User: The target is the Cupin 2 conserved barrel domain protein from Desulfarculaceae: MVKTIFDLVGRAAREGGETVLGLKDLDTHACYMLYGVLQPGEPPRLLKPGVGHEEIICVVAGSLELEHDGQKLVLQAGQAVHLVGEETWRASAPGPLEARYVAAGGHGQGGHGHGHHGHDDHDHHDH

The starting nanobody, numbered sequentially like the target, is: EVQLVESGGGLVQPGRSLTLSCAASGFTISDYTTGWYRQAPGKQRELVAAINDDVIYYADSVKGRFTISRDNAKNSIYLQMNSLRPEDTALYYCALRGPTVSGDEGGVNYYWGQGTQVTVSS

Computed backbone of the complex, before any changes:
Amino acid sequence: MVKTIFDLVGRAAREGGETVLGLKDLDTHACYMLYGVLQPGEPPRLLKPGVGHEEIICVVAGSLELEHDGQKLVLQAGQAVHLVGEETWRASAPGPLEARYVAAGGHGQGGHGHGHHGHDDHDHHDH
Amino acid sequence: EVQLVESGGGLVQPGRSLTLSCAASGFTISDYTTGWYRQAPGKQRELVAAINDDVIYYADSVKGRFTISRDNAKNSIYLQMNSLRPEDTALYYCALRGPTVSGDEGGVNYYWGQGTQVTVSS
């Protein structure tokens, strides 16, 4: 079985500084990964986990600022934060170096619809 | 369907000027961050300039020489390139960036034009 090695750095460069490795690449709903690069002073990038998903964003190099509803988090290289679906964050590089970050995630813990009833389909979560 | 069409490229001598234009259809440019990227042979594509309602950005290599602007009434984005140098030789792309939606079915919603060639040479 030959494994595909994905060049996320090169792919992100061709896709404008960010790329998502997901269902189209992996043929699975179980997980996804995002890789991104932001330049200092670049307009903020809008990032959100898809509905029903959770992710961890980790800064690989530089610093990343995340803003939601006027609240700000600043992550240095090696720091990470957990985001849940339906939150939209404005991401920027406060400088002076470019920010490089990865995010990885999957389905959230509240996504199961088969609680204790079993027949009501409003419990499943569609994308 | 979203389309971005670049024009204005060509062959020019060093020190001259060019204006690149990008006409957009199928969406309203004022709702998005838009910009110009370039790719020289054998190099990675790089962000040259970007604009939205709040921010104008220029790469260090073009500051003071290039000016990005947009005309919302014409749904068009422009790049004025002055004092051109041989190292500005590249294929220039207009781009529009939508939000990144992560998740297994998510993606980066970039829209790209076909590119317009700028060659700076004697």

All structures and binding outcomes here are computed estimates, not measurements.

Comment on whether E to Y at binder position 105 favours or disfavours binding.

Reply: It favours predicted binding. In CDR3, E105 has no lasting contact, whereas Y105 rests against target L23. An aromatic ring probably suits that hydrophobic neighbour better than a carboxylate. This becomes the best design so far.

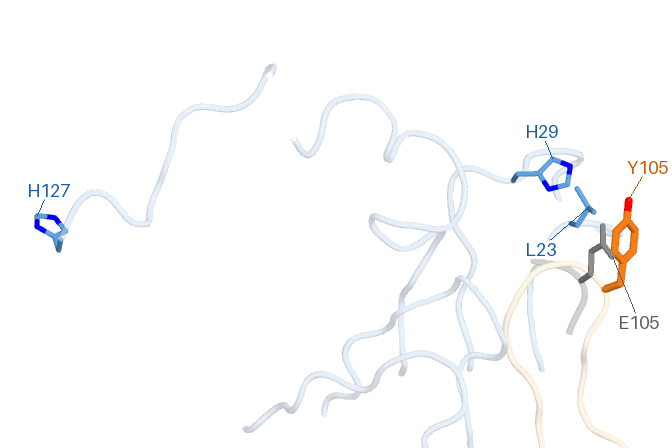
E to Y at position 105 near target L23 and H29, with the old side chain gray, the new orange and target residues blue. Here and below, any dashes link polar atoms that lie close in one sampled model; the description keeps to bonds found in a majority of the models.

User: Does V to K at position 55 make that design a weaker binder?

Reply: Yes, predicted weaker, so valine stays. V55 in CDR2 lies against target P43. Lysine loses that contact, and binder L47 parts from target E42. A compact nonpolar group seems better matched to the proline ring.

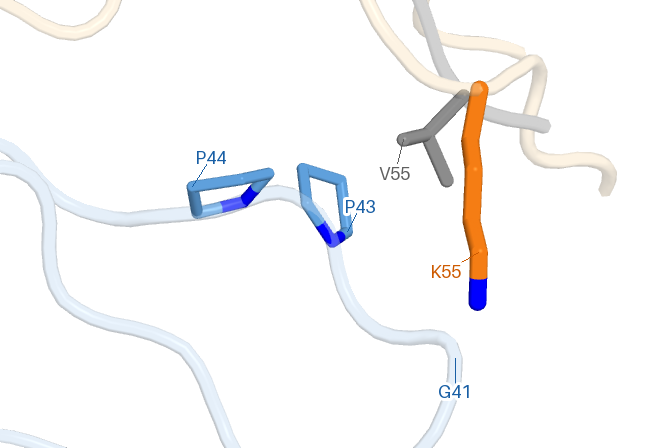
V to K at position 55, near target G41, P43 and P44.

User: Is the variant with R to T at position 97 predicted to bind better?

Reply: No, predicted far worse. R97 in CDR3 forms a salt bridge with target E18 and lies against target R45 despite their like charges. Short, neutral threonine cannot make that bridge, and the variant has no reliable placement on the target.

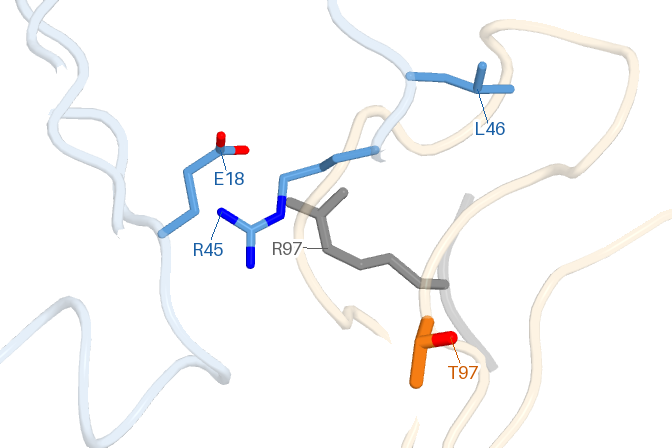
R to T at position 97, overlaid on the earlier pose beside target E18 and R45.

User: How would V to D at position 55, with Y to R at position 110, change the interaction?

Reply: It would greatly weaken predicted binding, leaving the complex uncertain. Beforehand, V55 touches target P43, while Y110 in CDR3 covers target E15 and G16 and hydrogen-bonds to the G16 backbone. Charged groups may suit neither site, but this variant cannot separate their effects.

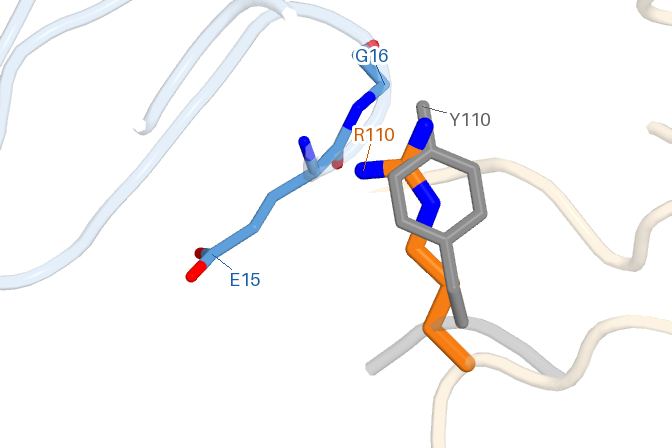
Y to R at position 110, overlaid on the earlier pose beside target E15 and G16.

User: Comment on whether D to W at position 104 favours binding.

Reply: It strongly disfavours predicted binding. D104 in CDR3 hydrogen-bonds to target H29 and H53. No dependable arrangement emerges with tryptophan, which lacks the carboxylate and may crowd these histidines.

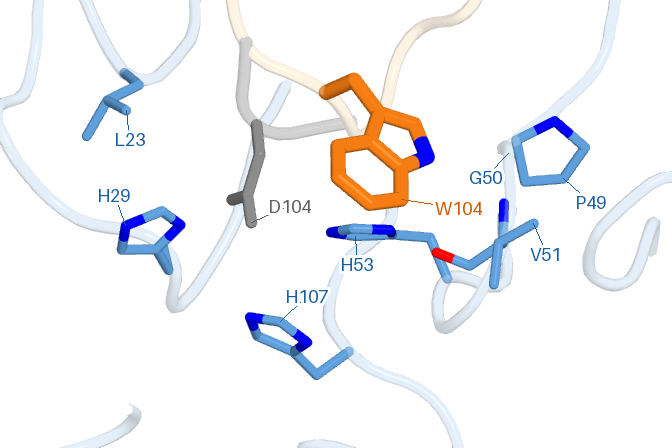
D to W at position 104, among target H29, H53 and H107.

User: Does Y to N at position 57 make the binder weaker?

Reply: Yes, it is modelled as weaker. Y57 in CDR2 spans target Q39, G41, E42 and P43. Asparagine reaches only E42 and P43, and binder L47 loses target E42. The broad ring probably covers this loop better, and it stays.

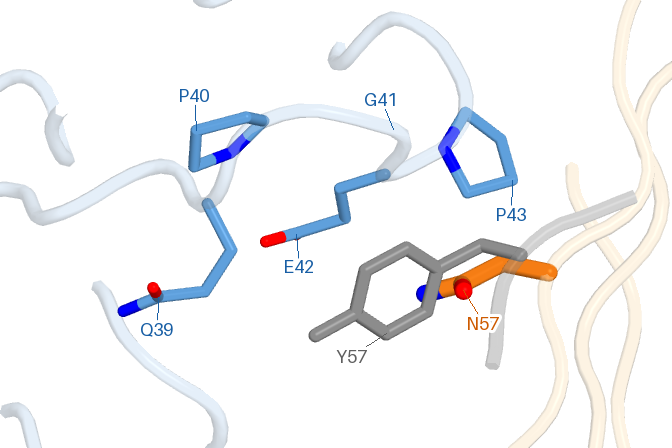
Y to N at position 57, along target Q39 to P43.

User: Is the variant with R to Q at position 97 the better binder?

Reply: No, predicted far worse, with no trustworthy bound structure. Glutamine is fairly long and can hydrogen-bond, so the result suggests that arginine's charge or extra reach toward target E18 matters.

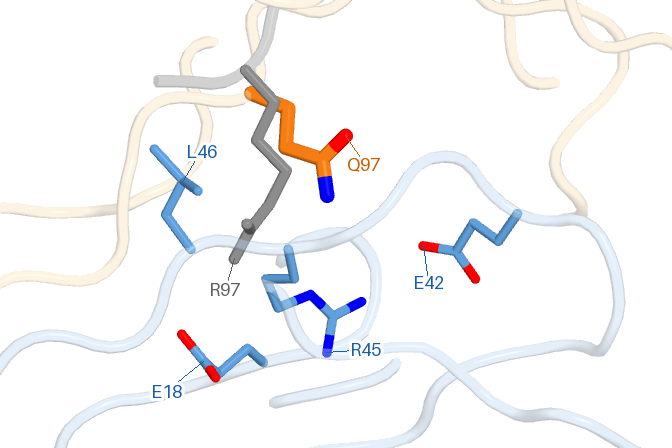
R to Q at position 97, near target E18 and R45.

User: How would V to A at position 101, plus G to P at position 103, change the interaction?

Reply: It would sharply weaken the computed interaction. In CDR3, V101 rests on target K48, and G103 shares a backbone hydrogen bond with target P49. Alanine offers less surface, while proline restricts the backbone and lacks an amide hydrogen. Either replacement could be responsible, and the new contacts are uncertain.

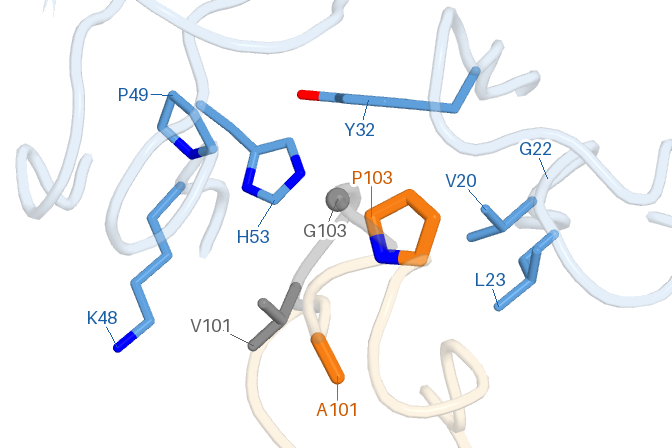
V to A at position 101 and G to P at position 103, near target K48 and P49.

User: Comment on whether G to N at position 107 favours or disfavours binding.

Reply: It is predicted to do neither, so glycine stays. G107 in CDR3 only grazes target V20, and asparagine finds no steady partner. Shifts elsewhere may cancel: for example, binder R97 gains a hydrogen bond to the target G16 backbone, while binder D104 loses one to target H29.

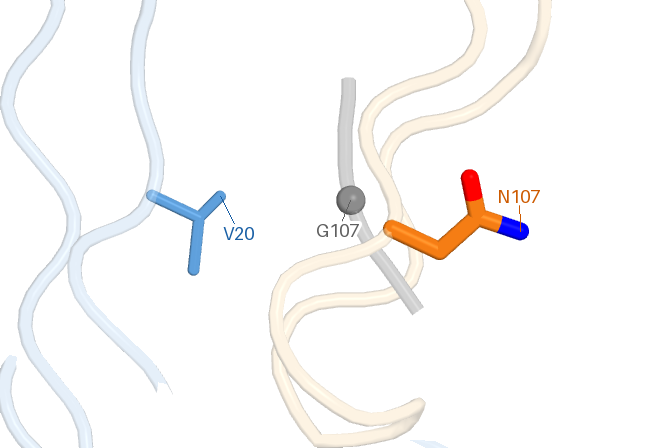
G to N at position 107, near target V20.

User: Does Y to R at position 110 alone make the binder weaker?

Reply: Yes, predicted far weaker, even without a replacement at 55. The nanobody cannot be placed convincingly. Although target E15 is acidic, positive charge apparently cannot substitute for a ring lying over E15 and G16.

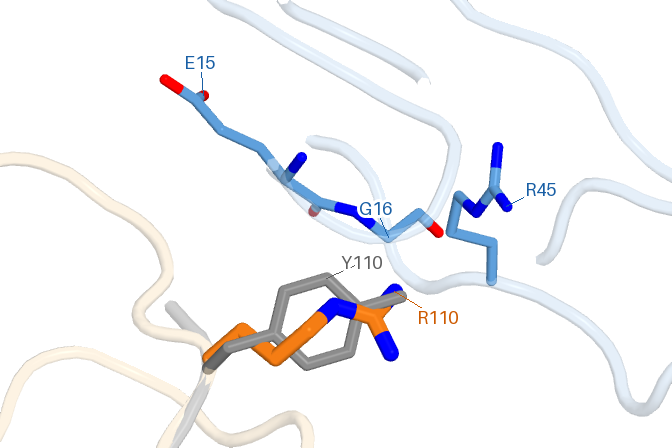
Y to R at position 110, overlaid on the earlier pose beside target E15, G16 and R45.

User: Is the variant with V to R at position 108 predicted to bind better?

Reply: No, predicted much worse. V108 in CDR3 sits against target strand residues E18 and T19. Arginine may be too long for that space, though its position is unresolved.

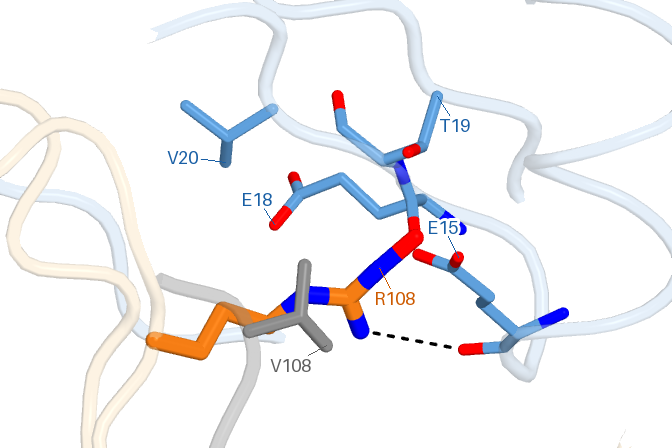
V to R at position 108, near target E18 and T19.

User: How would T to S at position 34, with D to E at position 54, change the interaction?

Reply: It would strengthen predicted binding, making this the best design so far. Position 34 in CDR1 has no steady contact either way. In CDR2, E54 forms a salt bridge with target R90 that the shorter D54 lacks. Binder R45 also gains a hydrogen bond to the target R14 backbone, and binder W112 meets target E15. The bridge is a plausible cause, but neither replacement is tested alone.

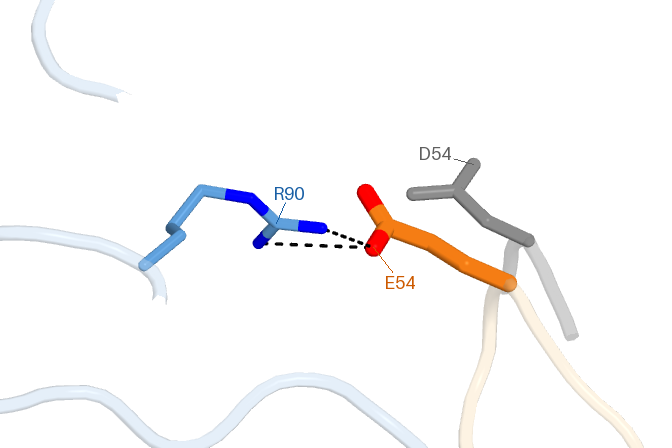
D to E at position 54, near target R90.

User: Does R to W at position 97 make this design a weaker binder?

Reply: Yes, predicted far weaker, with no credible docking. Tryptophan offers bulk but no charge to pair with target E18, a lack it shares with threonine and glutamine. Arginine stays.

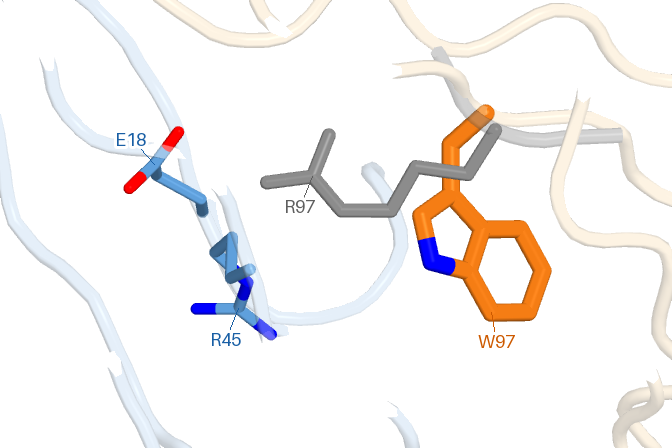
R to W at position 97, near target E18 and R45.

User: Is the variant with V to T at position 108 the better binder?

Reply: Yes, predicted better, and it is carried forward. Valine touches target E18 and T19, while threonine keeps only E18, so the contacts do not explain the gain. A hydroxyl on a similarly sized side chain may suit this polar surface.

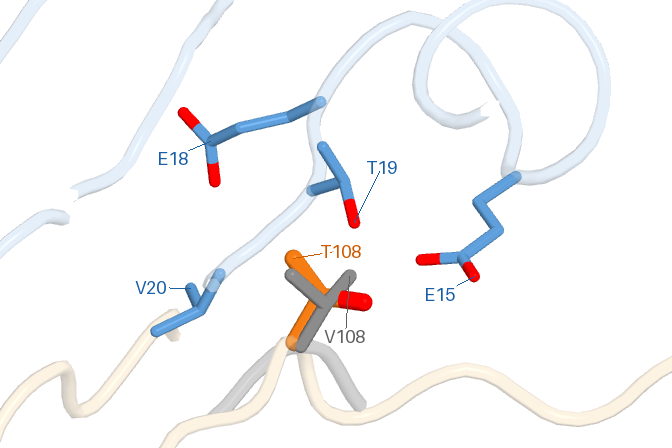
V to T at position 108, near target E18 and T19.

User: How would Y to F at position 110 change the interaction?

Reply: It would strengthen the modelled interaction, so it is kept. F110 still covers target E15 and G16 but gives up the hydrogen bond to the G16 backbone, which binder Y37 now makes. Binder Y105 and W112 gain contacts with target H29 and R14, respectively. Taken with the arginine result, this suggests the ring matters and its hydroxyl is dispensable.

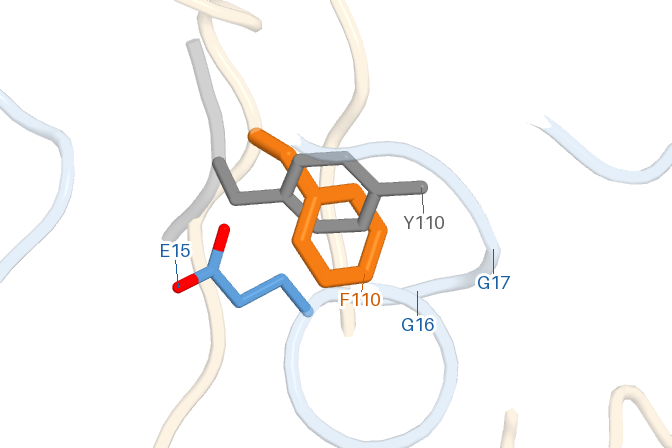
Y to F at position 110, near target E15, G16 and G17.

User: Which design is best overall, and what does this target want?

Reply: The best carries S34, E54, Y105, T108 and F110, and is predicted to bind far better than the start: EVQLVESGGGLVQPGRSLTLSCAASGFTISDYTSGWYRQAPGKQRELVAAINDEVIYYADSVKGRFTISRDNAKNSIYLQMNSLRPEDTALYYCALRGPTVSGDYGGTNFYWGQGTQVTVSS

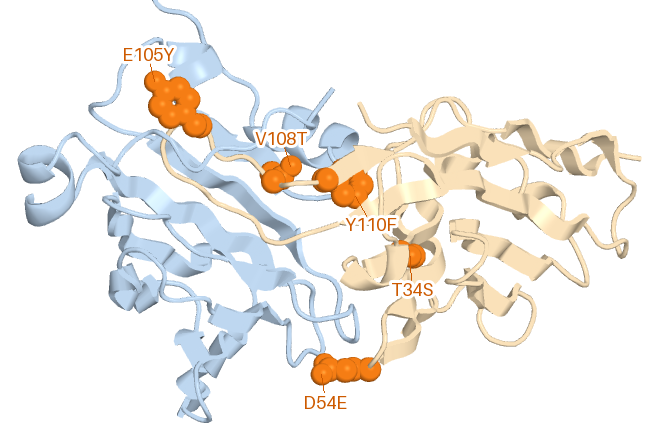
The final complex, with the target pale blue, the binder pale orange and side chains that differ from the start as orange spheres.

The predictions favour a CDR3 whose backbone, at positions 100, 102 and 103, pairs with the target stretch from L46 to P49. Around it, they favour aspartate at 104 by the target's histidines, compact threonine at 108, and arginine at 97. In the final complex that arginine bonds to the target G16 backbone rather than E18, so its value may go beyond a salt bridge.

Aromatic rings are preferred at binder positions 57, 105 and 110, against the target's Q39 to P43 loop, L23, and E15 and G16, respectively. Valine at 55 suits target P43, and glutamate at 54, tested only alongside S34, reaches target R90.

The predictions argue against lysine at 55, shrinking 57, neutral replacements at 97, great bulk at 104, arginine at 108 or 110, and combining alanine at 101 with proline at 103.